# Shaping a minibinder for an actinomycete carrier domain

The target is a carrier domain-containing protein from Actinomycetes; the sequence used here may be just one domain of it.

Target sequence: MNERVSEPVSLRVSAEQAEADIADVLFAEVADLDGQADLRDQGMDSVRVMELVERWRSAGVENLDYPALAEDQRLTRWLAVLAELQSPTDGADVPTG

The starting design is a helical minibinder of 92 residues: SSPAQRRRKFRLFRKAVKISAKLRKVAKNPDSGPEDYDEVLADFKKLKKEVEEAVKDDPDDRQLKGLAEEIKSYMDKVRDGRGAAKRRRLAQ

A model of the two together, with the target as the first chain:
Amino acid sequence: MNERVSEPVSLRVSAEQAEADIADVLFAEVADLDGQADLRDQGMDSVRVMELVERWRSAGVENLDYPALAEDQRLTRWLAVLAELQSPTDGADVPTG
Amino acid sequence: SSPAQRRRKFRLFRKAVKISAKLRKVAKNPDSGPEDYDEVLADFKKLKKEVEEAVKDDPDDRQLKGLAEEIKSYMDKVRDGRGAAKRRRLAQ
Repeated sequence: MNERVSEPVSLRVSAEQAEADIADVLFAEVADLDGQADLRDQGMDSVRVMELVERWRSAGVENLDYPALAEDQRLTRWLAVLAELQSPTDGADVPTG
Repeated sequence: SSPAQRRRKFRLFRKAVKISAKLRKVAKNPDSGPEDYDEVLADFKKLKKEVEEAVKDDPDDRQLKGLAEEIKSYMDKVRDGRGAAKRRRLAQ
């Protein structure tokens, strides 16, 4: 088990980190994010989605792609997508960097 | 689309990401002036031209067409930021 401060035990990109990344690309604060609304109403666009895809793939979510985020751009949906992609499966590597 | 077309599309999106990040840095810096926004605008103008050429080569690609529209929107944001920076400088 790895005890690095920047890496959670089972998640490379925690929900808290994902919210911070989303707020950053939107030039917003986490408190200003509305989990119930479409992030496009807050300025999300394909460039910012692609930036997040690149960040989160680099952080270890290697199966993440643009369509997975683009199809439904609610904050709560994106957190669920990240959690699912980082979940252990039979015969899969532990989601790490 | 062909593998070469897909690779070019990826590069164009990466360029857009880098210029968008540059805009965020300029916008966050209280010392930024109109000249800093002009540099970002020039970067977007160059990218816009490249994306328009890519759209001509692959006119059915909705992602490329979307990127072209988003670059126009970014350029508007740059122009707004430039105006605000100019007003701040003049309001000494």

The site includes the target's helical residues Asp24, Val25, Ser46, Val47, Arg48, Met50, Glu51, Glu54 and Arg55, plus Phe27 and Asp45 in loops. Binder helices 1 and 3 face it. Every structure and binding verdict here is a prediction from a model, not a measurement. Each variant alters the incumbent, the best binder design so far, and is compared with it.

## Helix 1 and the scaffold behind it

What do p.Arg14Lys and p.Ser20Leu do in helix 1?

Result: The variant is expected to be a stronger binder and becomes the incumbent. Ser20 only grazed target Val47 and Arg48, whereas Leu20 packs against target Phe27 and Arg48, and binder Leu23 joins it on Phe27. Lys14 gives up arginine's salt bridge to target Glu54. The added hydrophobic packing plausibly outweighs that loss, though neither substitution is tested alone.

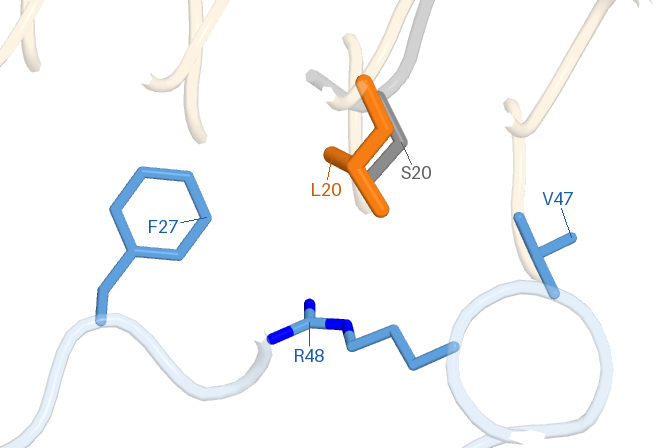
p.Ser20Leu beside target Phe27, Val47 and Arg48, with the old side chain gray, the new one orange and target residues blue. The close-ups each come from a single predicted structure, whose polar contacts are dashed; the text goes by what most predictions agree on, which may be fewer bonds.

How does p.Tyr37Phe, in helix 2, fare?

Result: It is computed to be unfavorable. Neither ring makes steady contact with the target, so the interface does not explain why removing the hydroxyl matters.

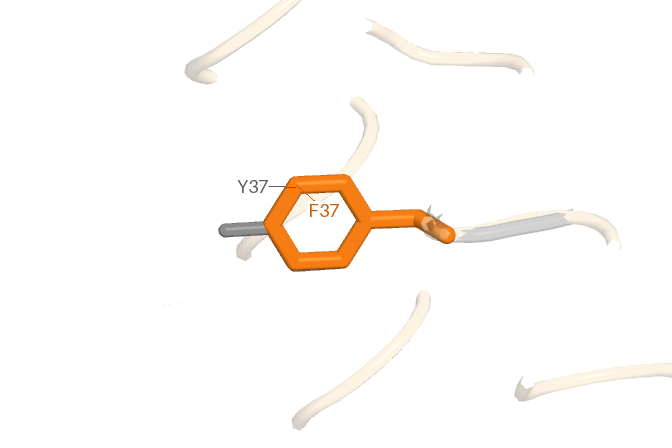
p.Tyr37Phe, with the old binder laid onto the new pose and no target residue near enough to draw.

What comes of combining p.Ala16Val, p.Ala21Ile and p.Ala27Ile?

Result: A weaker binder is expected. Val16 packs on target Val47 as alanine did, and Ile21 likewise only brushes target Glu51. Ile27 reaches target Phe27, but binder Leu20 loses both Phe27 and Arg48, and binder Glu70 loses its hydrogen bond to the backbone of target Ser46. The extra bulk may displace more useful contacts than it adds.

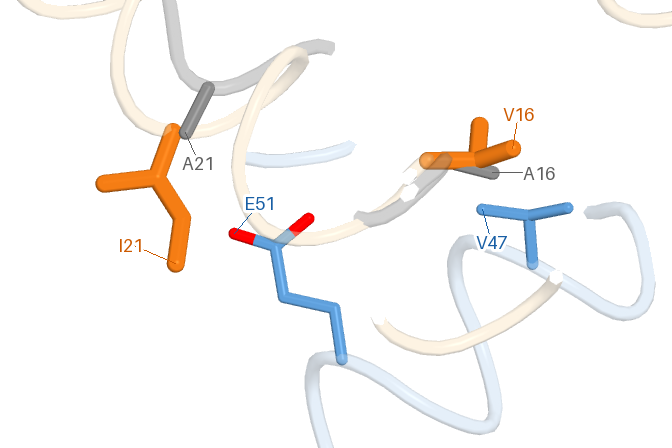
p.Ala16Val and p.Ala21Ile with target Val47 and Glu51.

And p.Val17Glu with p.Leu20Trp?

Result: The pair is computed to be highly unfavorable, and the model cannot place the binder reliably. Val17 had rested on target Met50 and Glu51, and Leu20 on target Phe27 and Arg48. A carboxylate beside Glu51 could be repelled, and tryptophan may be too large for leucine's space.

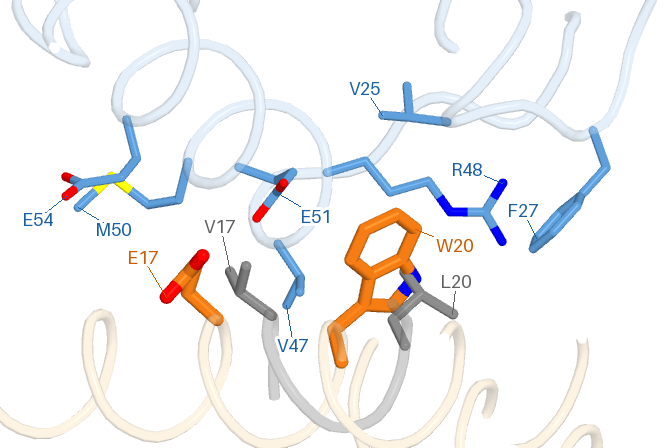
p.Leu20Trp and p.Val17Glu amid target Val25, Phe27, Val47, Arg48, Met50, Glu51 and Glu54.

## Around target Phe27

What happens with p.Arg24Asn in helix 1?

Result: This substitution is computed to be favorable and is carried forward. Arg24 formed salt bridges with target Asp24 and Glu51 and packed on Val25 and Phe27, but sat near the target's positively charged Arg55. Asn24 keeps only Phe27, and the binder shifts.

Binder Phe10 now meets target Glu54, Ala21 meets Phe27, and Gln63 meets Met50. Meanwhile binder Ala16, Leu20 and Leu23 let go of target Val47, Arg48 and Phe27, respectively. The gain may come from the new seating or from relieved repulsion.

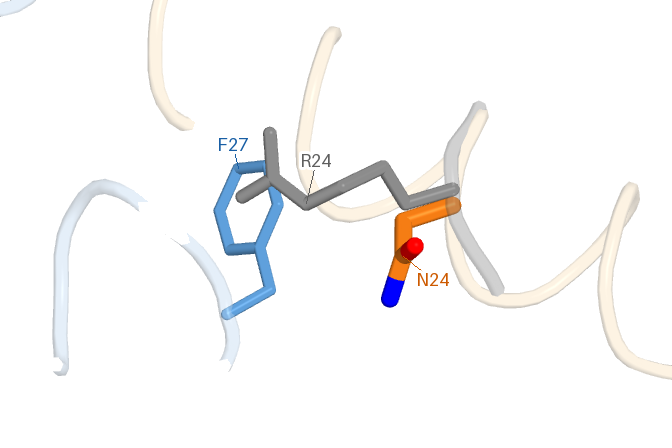
p.Arg24Asn beside target Phe27, with the old binder laid onto the new pose.

How do p.Phe10Leu, p.Leu20Glu and p.Ala21Glu play out?

Result: The variant is expected to be a much weaker binder, with no dependable docking arrangement. In the incumbent, Leu20 and Ala21 both lie against target Phe27, an aromatic surface that probably suits two carboxylates poorly. Shrinking Phe10, which packed on target Glu54, may add to the cost.

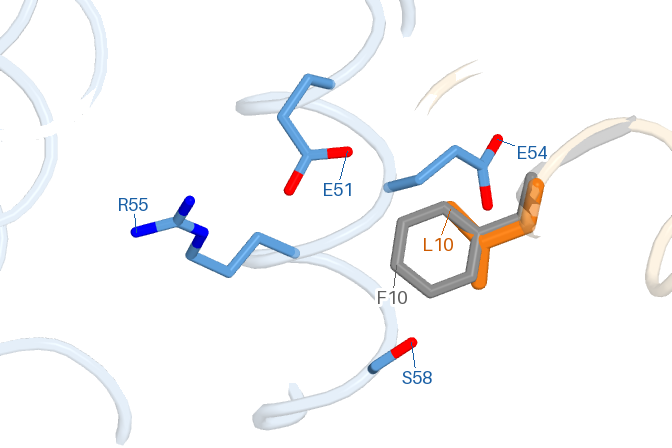
p.Phe10Leu near target Glu51, Glu54, Arg55 and Ser58, with the variant laid onto the earlier pose.

What about p.Asn24Gln?

Result: It is computed to be strongly unfavorable. Asn24 packed on target Phe27; with one more methylene, the complex becomes uncertain. The shifted arrangement may depend on asparagine's exact shape. Length alone is no explanation, since the longer arginine docks in the earlier arrangement.

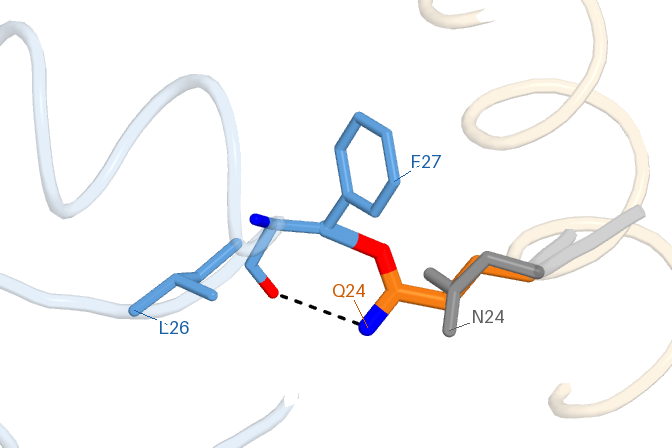
p.Asn24Gln next to target Leu26 and Phe27.

What does p.Ala21Ile do by itself?

Result: Expect a far weaker binder. Ala21 sits directly against target Phe27 in this incumbent, and isoleucine leaves no trustworthy pose. A branched side chain probably crowds the ring here. The earlier variant containing Ile21 did dock, but in an arrangement where that residue lay near target Glu51.

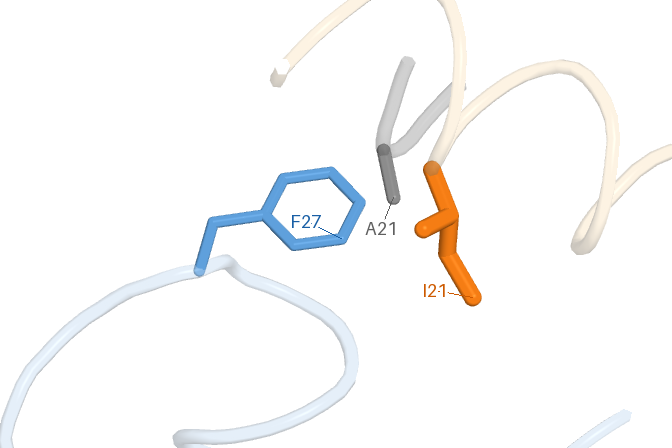
p.Ala21Ile beside target Phe27.

## The helix bearing target Val47 and Met50

How does helix 1 respond to p.Phe13Tyr and p.Lys14Pro?

Result: Together they are computed to be unfavorable. Tyr13 keeps phenylalanine's packing on target Val47 and Met50 and adds Glu51. Pro14 also packs on Glu51, which lysine hardly reached. These extra contacts may not repay the cost of proline, which lacks the backbone hydrogen a helix needs, or of a hydroxyl near a greasy patch.

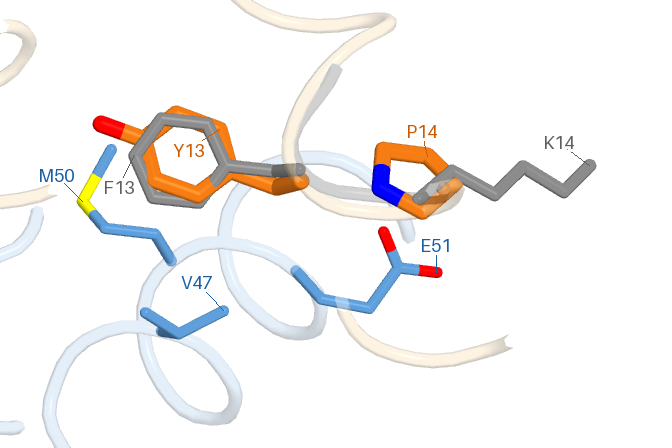
p.Phe13Tyr and p.Lys14Pro with target Val47, Met50 and Glu51.

What follows from p.Phe10Leu, p.Ala16Glu and p.Glu70Ser?

Result: This variant is expected to be a much weaker binder, and its placement is unresolved. Phe10 had packed on target Glu54, while Ala16 skimmed target Val47. Glu70, in helix 3, packed on Val47 despite the nearby negative charge of target Asp45. Serine removes that repulsion but probably the packing too, and Glu16 brings a charge toward the hydrophobic valine. Any of the three could be responsible.

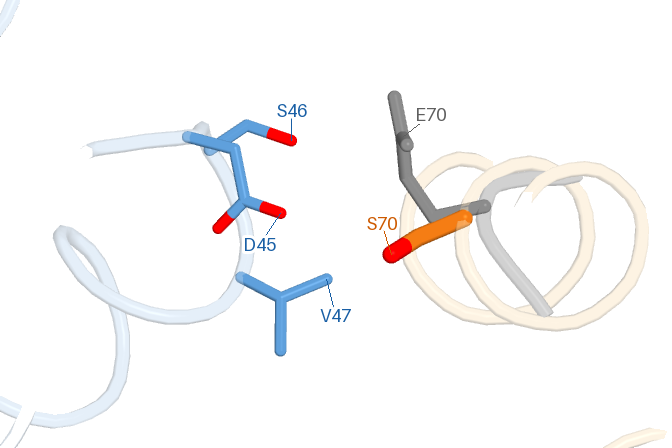
p.Glu70Ser near target Asp45, Ser46 and Val47, with the variant laid onto the earlier pose.

Where do p.Leu20Tyr and p.Gln63Arg lead?

Result: The combination is computed to be very unfavorable, yielding no credible pose. Leu20 had contacted target Phe27, and helix 3's Gln63 target Met50. Tyrosine, like tryptophan, may overfill position 20, though the new charge beside methionine is another possible cause.

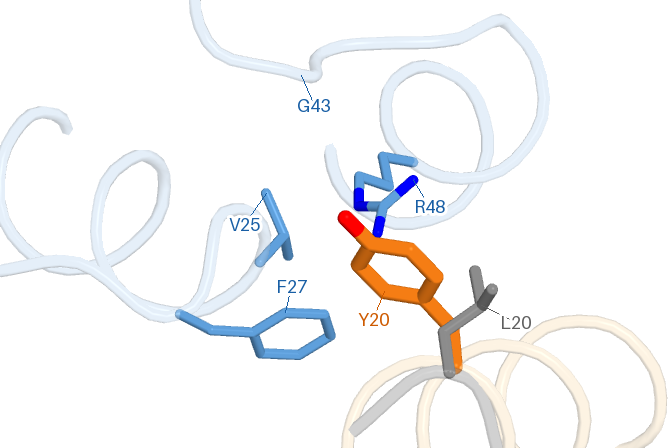
p.Leu20Tyr near target Val25, Phe27, Gly43 and Arg48, with the variant laid onto the earlier pose.

What if p.Lys14Pro is paired with p.Ile71Val?

Result: A far weaker binder is expected, again without a settled complex. Lys14 scarcely touched target Glu51, and Ile71 in helix 3 had no steady target contact, so lost contacts explain little. Pro14 docked alongside Tyr13, suggesting that Val71 or the pairing matters, perhaps by loosening the fold.

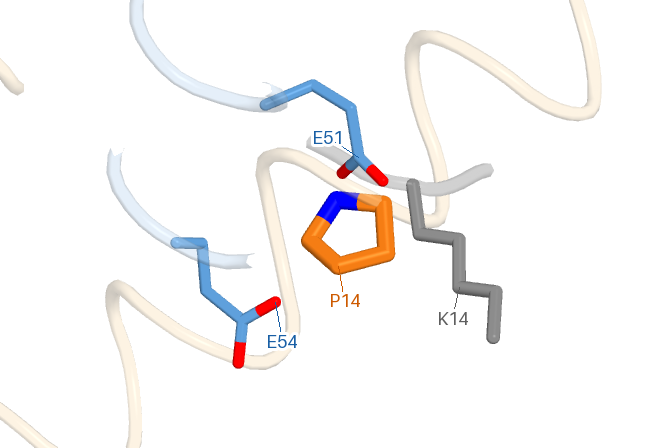
p.Lys14Pro with target Glu51 and Glu54.

## Helix 3 and the acidic rim

What is the effect of p.Asn24Arg, p.Lys56Ala and p.Lys77Met?

Result: The trio is computed to be favorable, making this the new incumbent. Arg24 regains its salt bridges to target Asp24 and Glu51 and its packing on Val25, still near Arg55. Met77 in helix 3 reaches target Phe27, where lysine made no steady contact. Position 56 in helix 2 stays out of the interface.

The binder shifts again: its Ala16, Val17 and Leu20 engage target Val47, Met50 and Arg48, while Phe10, Ala21 and Gln63 release Glu54, Phe27 and Met50. Since arginine previously lost to asparagine, methionine's flexible, nonpolar contact is a plausible source of the gain, but it is not isolated.

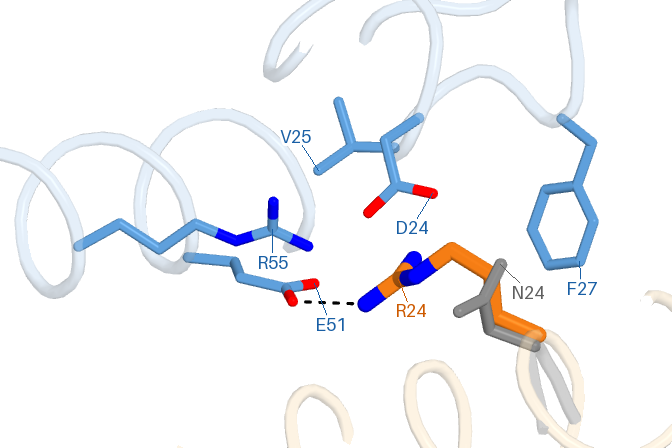
p.Asn24Arg among target Asp24, Val25, Phe27, Glu51 and Arg55, with the old binder laid onto the new pose.

How do p.Lys28Ile and p.Tyr74Phe compare?

Result: The variant is expected to be a much weaker binder. Ile28 loses lysine's salt bridge to target Asp24. Phe74 still packs on target Asp45 and Val47 but cannot make tyrosine's hydrogen bond to Asp45. Binder Leu20 also leaves target Phe27, although binder Glu70 gains packing on target Ser46. Stripping partners from two aspartates likely costs more than that packing returns.

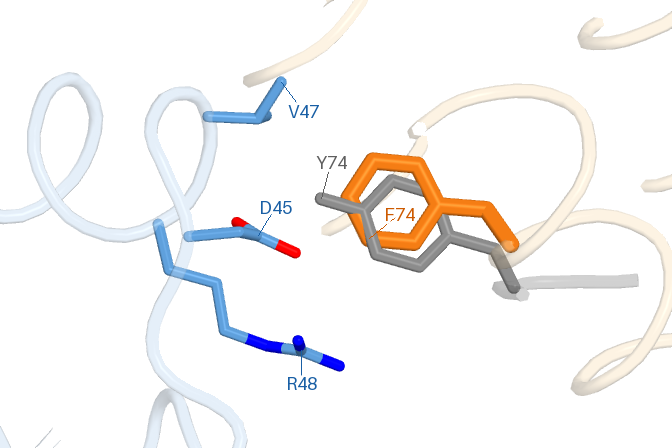
p.Tyr74Phe beside target Asp45, Val47 and Arg48.

And p.Ala21Ser, p.Arg24Tyr and p.Tyr74Phe together?

Result: They are computed to be highly unfavorable, and the binder's position becomes unclear. Ala21 had only brushed target Glu51. Tyrosine cannot supply Arg24's salt bridges to target Asp24 and Glu51, and Phe74 again lacks the hydroxyl for target Asp45. Losing these polar anchors is a reasonable, unproven explanation.

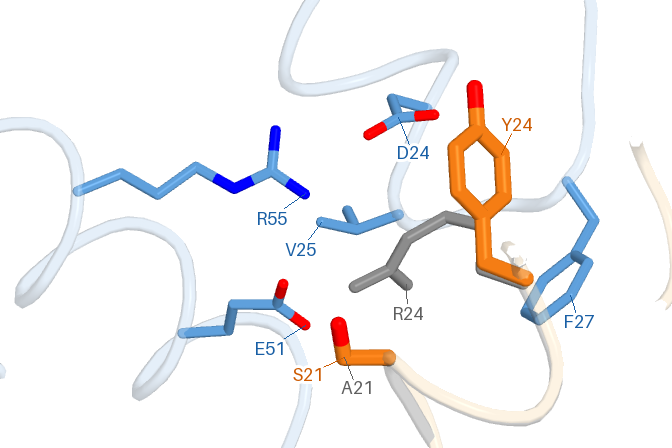
p.Arg24Tyr and p.Ala21Ser near target Asp24, Val25, Phe27, Glu51 and Arg55, with the variant laid onto the earlier pose.

What do p.Lys14Trp and p.Leu23Met bring to helix 1?

Result: Expect a weaker binder. Trp14 packs on target Met50 and Glu54, which lysine only grazed, and Met23 keeps leucine's contact with target Phe27. The contacts do not account for the decline.

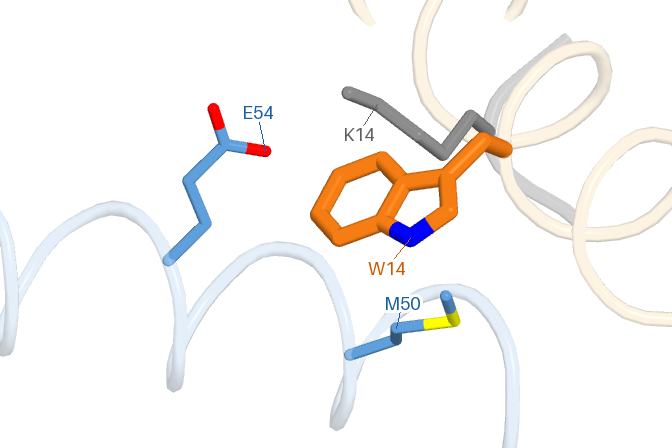
p.Lys14Trp against target Met50 and Glu54.

## What this target wants

The best design is the incumbent that introduced Met77: SSPAQRRRKFRLFKKAVKILAKLRKVAKNPDSGPEDYDEVLADFKKLKKEVEEAVADDPDDRQLKGLAEEIKSYMDMVRDGRGAAKRRRLAQ

It carries p.Arg14Lys, p.Ser20Leu, p.Lys56Ala and p.Lys77Met, with position 24 back to arginine. It is expected to be a much stronger binder than the start, and its interface is modeled with confidence.

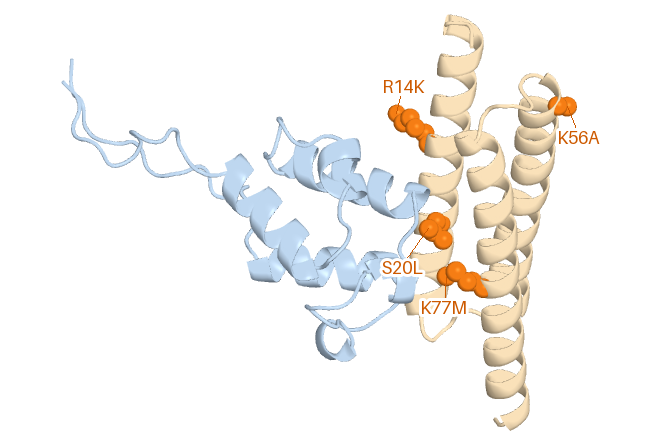
The final complex, target pale blue and binder pale orange, with side chains that differ from the start as orange spheres.

The predictions favor nonpolar cover for two patches. Binder Phe10, Phe13, Ala16 and Val17 lie across target Val47 and Met50. Binder Leu20, Leu23, Ala27 and Met77 surround target Phe27 with small or medium aliphatic side chains, joined by Arg24.

At the rim, they favor polar partners: binder Arg24 for target Asp24 and Glu51, Lys28 for Asp24, Tyr74's hydroxyl for Asp45, and Glu70 hydrogen bonding to Ser46. Asparagine also serves at position 24, in a shifted pose, but glutamine does not.

They disfavor variants that put carboxylates on the nonpolar face, aromatics at binder position 20, extra bulk at 21, proline at 14, or hydrophobic residues in place of the polar anchors. Most of those changes came in combination, so their individual costs remain uncertain.